Q: The target, mitochondrial glutaredoxin-2, ends in an alanine that lies among aromatic side chains of the starting nanobody. The two chains follow, numbered sequentially rather than by an antibody scheme.

Target: MASPKAVEVKNLISSDKVVIFSKTYCPYCKLAKEIFDKLKENYTAIELDLRDDGEEIQGILGEITGAKTVPRVFVKGNCLGGGSDVKTLYEKGELKTLVDA

Starting nanobody: QVQLQESGGGLVQAGGSLRLTCALSERLSSFALLGWFRQPPGKEREFVASLTYELEIAHYTDSVKGRFTISRDNAENTLYLQMNSLKTEDTAVYYCAAYRISFSEGVSLSTYWGQGTQVTVSS

Predicted starting complex, target first:
């Protein structure tokens, strides 16, 4: 049985085509955002350092994705990994393919 | 080798309905995203609908919202597209697609396509 917070996190993941769990001061979070800006894709950033429940959300992301570091990047509800993974997909042209699917 | 096979196309009058079926050779759970595309006469292939596997989030192109519904049957390894209130502009070859994201040797995306099924909407 999923906890109420786990349900909330899954709802956040589904709230936009592109969702980035982020911290405002994180350089890799900025990189991920810049990549979607280059694709001219809107995104929702969830700034965990500005939320009282940020650590709880991070823990749940660790459980469902296997890593709790930021950024945690989702496209159409699918975890793409962190900033370096987004960069890899972008450089291969595969990020654009997934966004447009 | 991943195979996708569409069926259920045909000739239908405007206002009618069709249900497209896509049979996949693997369990649907092995894919991150499943979708339908179409290629109208003389045009490039365009996105119609997609369904994420894990969270079951559906997305639709604007022109089909409220008329088309994407769904799946995990037990039958089957993806569906229910098309209601069909218009002549829906005439196209419809393709199903499946997407796999792999992290085993760095992140990568694999895309698999069906052969297509013709849908023709007459006035």
């Amino acid at each position: 049985m999923a906890s109420p917070k786990a349900v909330e996190v899954k709802n956040l993941i589904s709230s936009d085509k592109v969702v980035i769990f982020s911290k405002t001061y994180c350089p890799y979070c900025k990189l991920a955002k810049e990549i979607f800006d280059k694709l001219k894709e809107n995104y929702t950033a969830i700034e965990l350092d500005l939320r009282d429940d940020g650590e709880e959300i991070q823990g749940i992301l660790g459980e469902i994705t296997g890593a709790k570091t930021v950024p945690r990047v989702f496209v159409k509800g699918n975890c793409l990994g962190g900033g370096s993974d987004v960069k890899t997909l972008y450089e291969k042209g595969e990020l654009k393919t997934l966004v447009d699917a | 080798q991943v195979q996708l096979q569409e069926s259920g196309g045909g000739l239908v009058q405007a206002g009618g309905s069709l249900r497209l079926t896509c049979a996949l050779s693997e369990r649907l759970s092995s894919f991150a995203l499943l979708g339908w595309f179409r290629q109208p006469p003389g045009k490039e292939r365009e996105f119609v609908a997609s369904l994420t596997y894990e969270l079951e989030i559906a997305h639709y192109t604007d022109s089909v919202k409220g008329r088309f519904t994407i769904s799946r049957d995990n037990a039958e390894n089957t993806l569906y597209l229910q098309m209601n209130s069909l218009k002549t502009e829906d005439t196209a070859v419809y393709y199903c697609a499946a997407y796999r994201i792999s992290f085993s040797e760095g992140v990568s995306l694999s895309t698999y396509w069906g052969q297509g099924t013709q849908v023709t909407v007459s006035s």

How do they meet?

A: The binder's Phe37, Phe47 and Tyr99 surround that alanine, the target's Ala101. CDR2 lies against the target's Lys76 loop and the helix bearing Lys10, Ile13 and Ser14, while CDR3 covers Leu80 and the helical surface from Asp85 to Leu98. All structures and changes in binding here are predictions, not measurements.

Q: Each design mutates the parent, meaning the best binder so far. What does leucine in place of Ile101 in CDR3 do?

A: It is predicted to weaken binding. The binder's isoleucine only grazes the target's Asn78, Leu80 and Leu98, and with leucine there is no reliable pose. Such light contacts do not explain why moving a methyl branch matters in this parent.

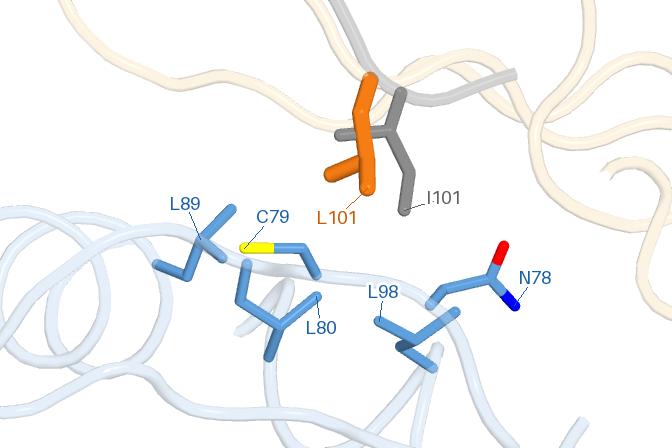
Leucine (orange) in place of Ile101 (gray), with the target's Asn78, Leu80 and Leu98 among the residues in blue. Dashes in these pictures mark polar contacts in a single prediction; the description keeps to bonds found in a majority of the models.

Q: And tyrosine in place of Ser108, also in CDR3?

A: That is predicted to be very damaging. The serine brushes the target's Leu89, Lys92 and Glu94, whereas the variant cannot be placed with confidence. An aromatic ring may be too bulky here.

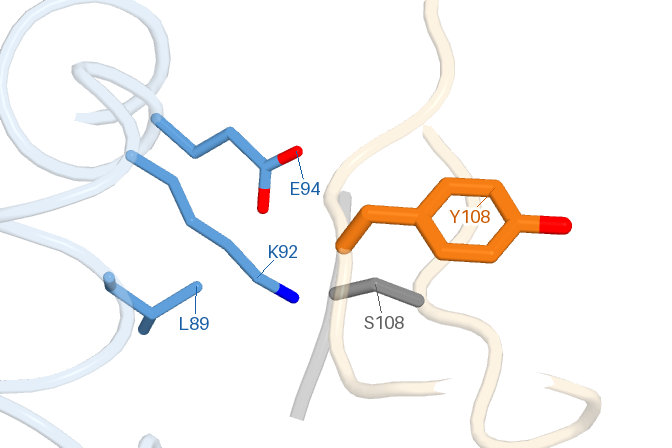
Tyrosine in place of Ser108, overlaid on the parent's pose near the target's Leu89, Lys92 and Glu94.

Q: What about glutamate in place of His59 in CDR2?

A: The design is far less likely to bind, by the model. Histidine rests against the target's Lys76. Glutamate could in principle pair with that lysine, but no dependable pose emerges, suggesting that the ring's packing is worth more than an opposite charge.

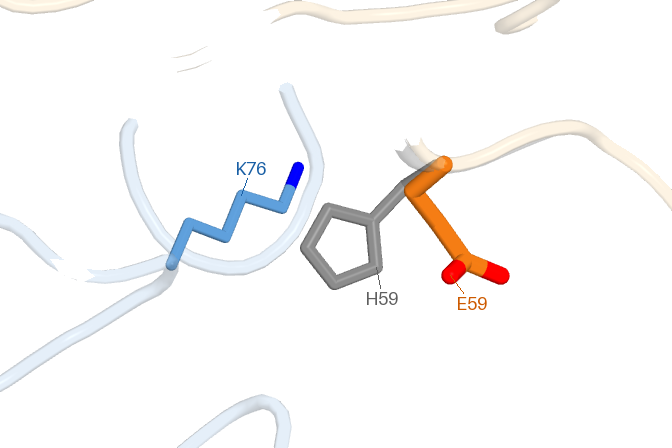
Glutamate in place of His59, overlaid on the parent's pose beside the target's Lys76.

Q: How does valine in place of Thr111 in CDR3 fare?

A: It is far inferior by the score. The threonine just reaches the target's Thr97, and the variant's position is uncertain. Valine has a similar shape without the hydroxyl, so that group may support the binder's loop, though the contacts cannot show this.

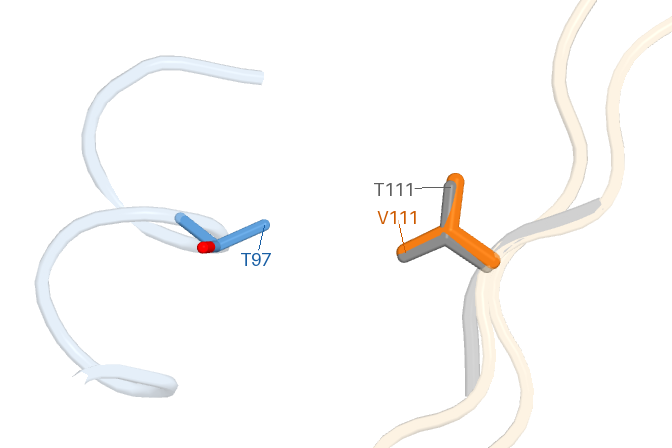
Valine in place of Thr111, overlaid on the parent's pose near the target's Thr97.

Q: What follows from aspartate in place of Phe103 in CDR3?

A: Predicted binding weakens greatly. The phenylalanine lies against Leu80 on a target strand, and aspartate leaves no convincing pose. A short, charged side chain is probably a poor cover for a hydrophobic leucine.

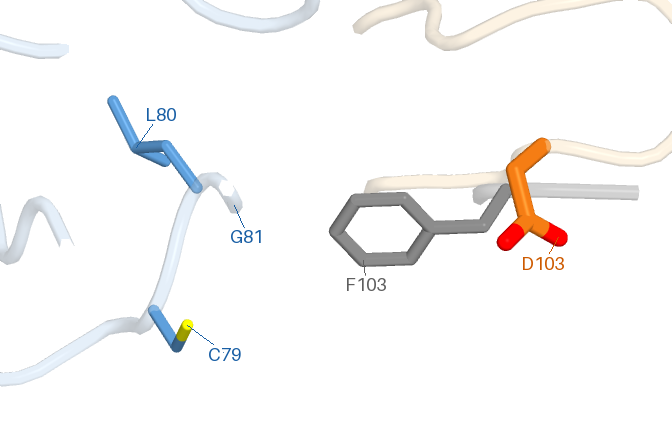
Aspartate in place of Phe103, with the target's Cys79, Leu80 and Gly81.

Q: And serine in place of Phe103?

A: This too is predicted to be highly damaging. The ring that meets the target's Leu80 is gone, and again the complex is uncertain. Since serine is neutral, the likely problem in both designs is the loss of a large nonpolar surface.

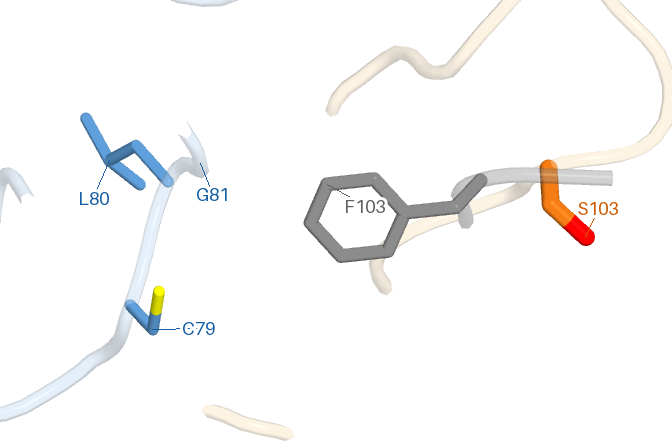
Serine in place of Phe103, overlaid on the parent's pose by the target's Cys79, Leu80 and Gly81.

Q: What does valine in place of Leu33 in CDR1 do?

A: It makes the binder less likely to bind, by the model. Leucine lightly touches the target's Lys76, Asn78, Leu98 and Ala101; valine yields no trustworthy pose. The longer side chain may fill space between them that valine cannot reach.

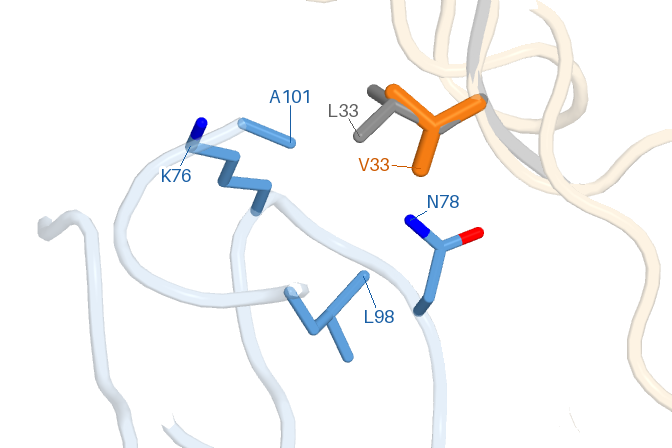
Valine in place of Leu33, overlaid on the parent's pose among the target's Lys76, Asn78, Leu98 and Ala101.

Q: What about arginine in place of Ser108?

A: The design is much inferior by the score. Serine's light contact with the target's Leu89, Lys92 and Glu94 gives way to an unresolved arrangement. Arginine might pair with Glu94, but it would also sit near the positive Lys92, and it shares tyrosine's likely drawback of size.

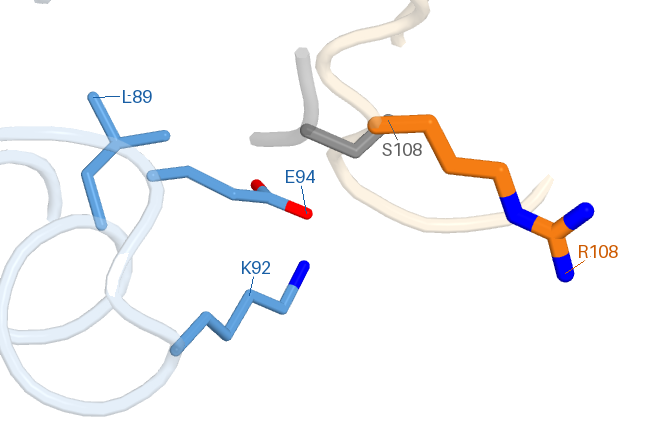
Arginine in place of Ser108, overlaid on the parent's pose near the target's Leu89, Lys92 and Glu94.

Q: How does alanine in place of Thr52 in CDR2 fare?

A: It is predicted to be advantageous, and this design becomes the parent. Threonine leans on the target's Lys76, whereas alanine nestles against Gly77 and Asn78. The binder's Phe47 now meets Lys76. Its Leu55 trades packing on the target's Lys10 for a backbone hydrogen bond to that residue, and gains contact with Ile64. The smaller side chain seems to let CDR2 settle more snugly against the target.

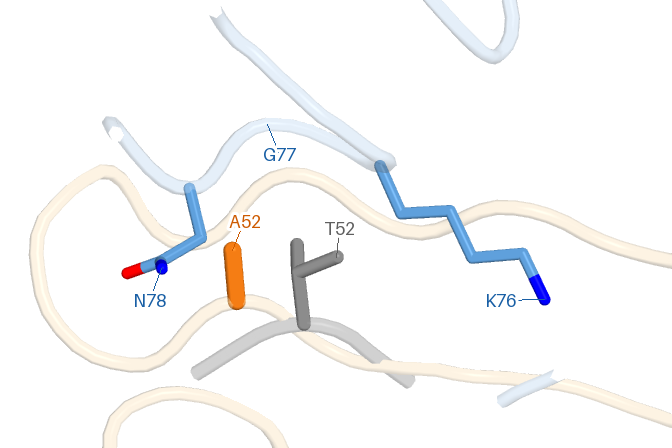
Alanine in place of Thr52, with the target's Lys76, Gly77 and Asn78.

Q: On that parent, what does asparagine in place of Ser108 do?

A: It is predicted to weaken binding. Where serine only skims the target's Leu89, Lys92 and Glu94, asparagine forms a hydrogen bond to Lys92. An exposed hydrogen bond competes with water and often gains little, so it may not repay the cost of fitting a larger side chain.

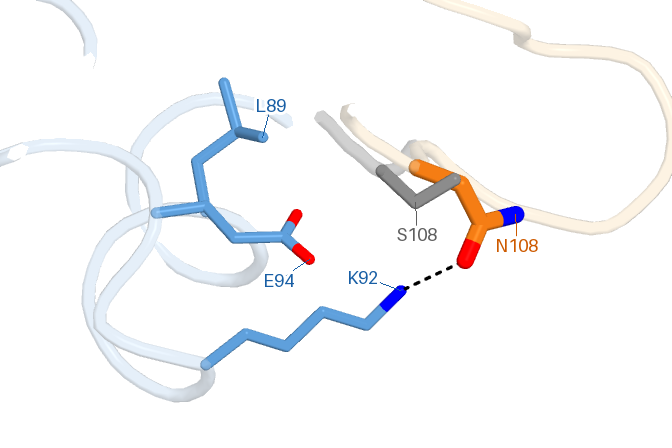
Asparagine in place of Ser108, with the target's Leu89, Lys92 and Glu94.

Q: And valine in place of Ala32 in CDR1?

A: By the model, the variant is much less likely to bind. Alanine hardly reaches the target's Asn78, while valine presses on it, and the binder's Phe47 loses contact with Lys76. The added bulk may prop the surfaces apart.

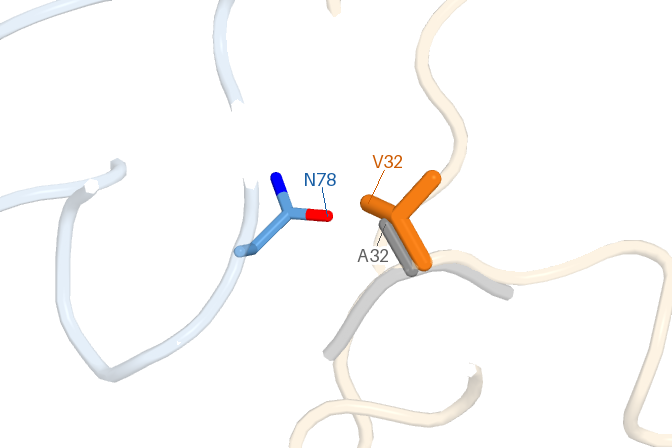
Valine in place of Ala32, beside the target's Asn78.

Q: What happens with threonine in place of Ser50 in CDR2?

A: The mutation is predicted to be severely damaging. Serine makes glancing contact with the target's Lys76, and threonine sits firmly against it. The extra methyl may crowd the lysine, but the contacts alone do not account for so large a drop.

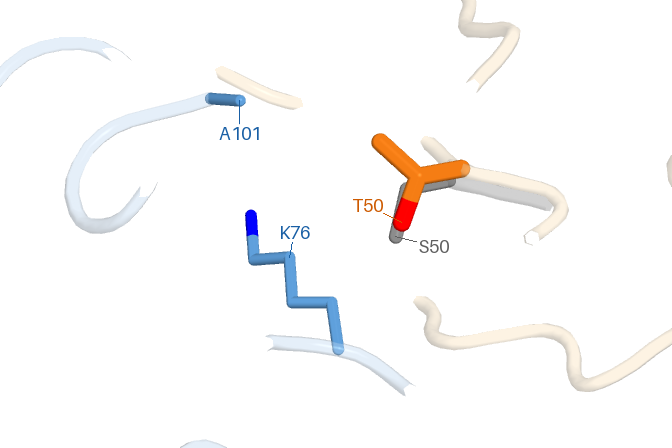
Threonine in place of Ser50, with the target's Lys76 and Ala101.

Q: What about alanine in place of Leu55 in CDR2?

A: It is predicted to weaken binding sharply. Leucine lies on the target's Ile13 and Ile64 and has the backbone hydrogen bond to Lys10. Alanine keeps no consistent contact, and the binder adopts a different pose. The leucine appears to anchor CDR2 on a hydrophobic patch between helices.

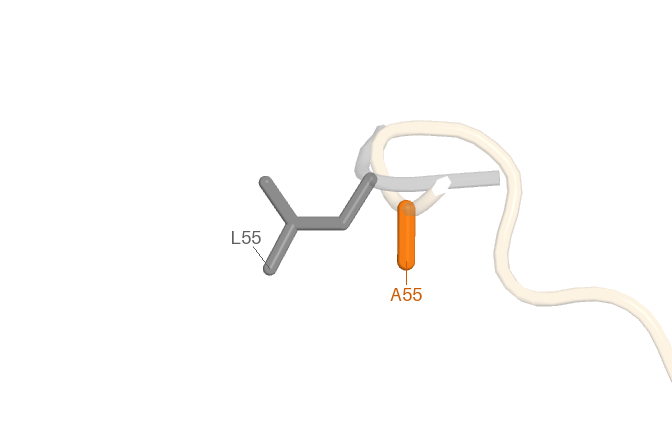
Alanine in place of Leu55, with the parent overlaid on the new pose and no target residue near enough to draw.

Q: And proline in place of Leu109 in CDR3?

A: That design ranks far below the parent by the score. Leucine fits against the target's Glu94, Thr97 and Leu98, with a backbone hydrogen bond to Glu94; proline gives no credible pose. Proline lacks a backbone NH, restricts the loop's shape and has less reach, and any of these could contribute.

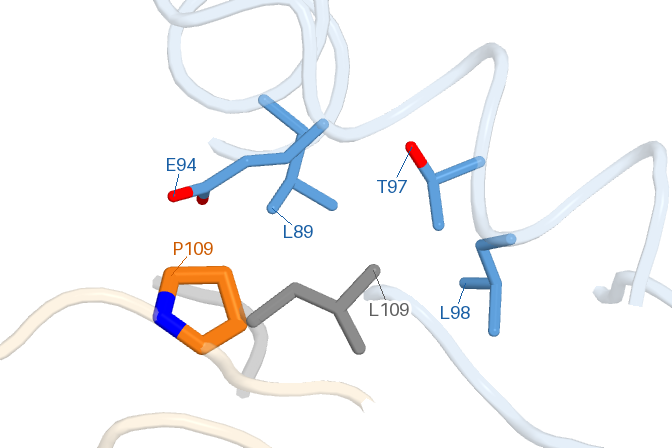
Proline in place of Leu109, overlaid on the parent's pose by the target's Leu89, Glu94, Thr97 and Leu98.

Q: What does glycine in place of Ser108 do?

A: It is predicted to be tolerated, with about the same result as the parent, which keeps its serine. Both residues lightly touch the target's Leu89, Lys92 and Glu94. Taken with tyrosine, arginine and asparagine, this suggests that smallness matters here and the hydroxyl does not.

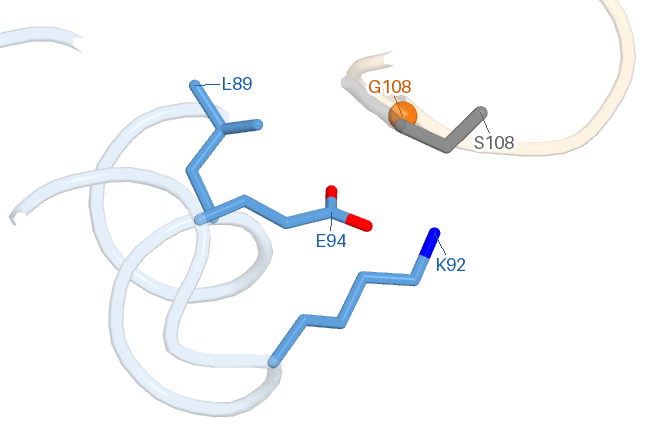
Glycine in place of Ser108, with the target's Leu89, Lys92 and Glu94.

Q: How does lysine in place of Ile57 in CDR2 fare?

A: It is inferior by the score. In this parent, isoleucine sits against the target's Lys10, Ile13, Ser14 and Gly77, but lysine only grazes Ser14. The pose shifts, separating the binder's Phe37 from Ala101, Phe47 from Lys76 and Ala52 from Gly77. A positive charge probably suits this partly nonpolar, lysine-flanked spot poorly.

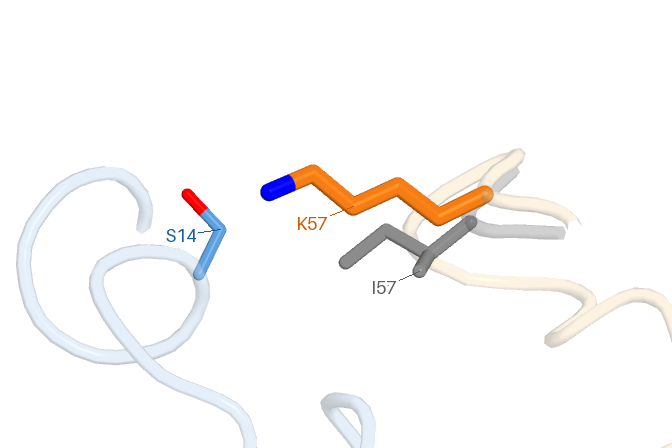
Lysine in place of Ile57, with the parent overlaid on the new pose near the target's Ser14.

Q: What about leucine in place of Ile101, now on the parent carrying Ala52?

A: Here it is predicted to strengthen binding, and it is carried forward. Leucine keeps isoleucine's light contacts with the target's Asn78, Leu80 and Leu98 and also reaches Cys79 and Leu89. The same mutation is unfavorable in the starting design, and the only difference is at binder position 52. Perhaps the fit that alanine allows positions leucine to use this largely hydrophobic hollow.

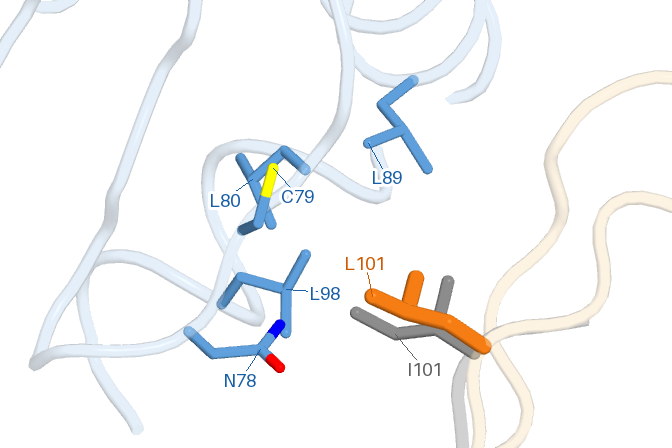
Leucine in place of Ile101, with the target's Asn78, Cys79, Leu80, Leu89 and Leu98.

Q: Which design is best overall?

A: The one with alanine in place of Thr52 and leucine in place of Ile101. It is far superior to the start by the score, although its predicted interface is only moderately confident.

Final nanobody: QVQLQESGGGLVQAGGSLRLTCALSERLSSFALLGWFRQPPGKEREFVASLAYELEIAHYTDSVKGRFTISRDNAENTLYLQMNSLKTEDTAVYYCAAYRLSFSEGVSLSTYWGQGTQVTVSS

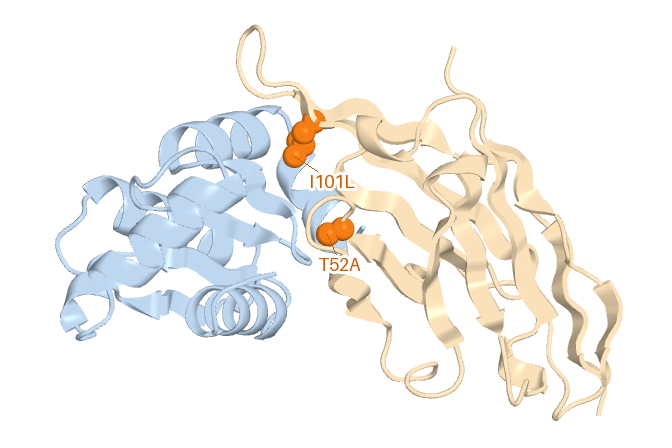
The final complex, with the target in pale blue, the binder in pale orange, and the binder's Ala52 and Leu101 side chains as orange spheres.

Q: What does this target want from a binder?

A: The predictions favor nonpolar side chains on its hydrophobic patches. In CDR2, that means Leu55 against the target's Ile13 and Ile64, with Ile57 alongside. In CDR3, it means Phe103 on the target's Leu80, Leu109 by Thr97 and Leu98, and Leu101 when paired with Ala52. The binder's Val107 also lies on the target's Asp85, Thr88 and Leu89, and its Phe37, Phe47 and Tyr99 enclose the target's Ala101, though no design tests these positions.

Around the target's Lys76 to Asn78, the predictions favor small binder residues, Ala32, Ser50 and Ala52, while retaining His59 and Leu33. Binder position 108 does best as serine or glycine, and 111 as threonine rather than valine. The changes to avoid are added bulk at the small positions, shorter side chains at the nonpolar anchors, lysine at 57, glutamate at 59, and proline at 109, where the binder's backbone hydrogen-bonds to the target.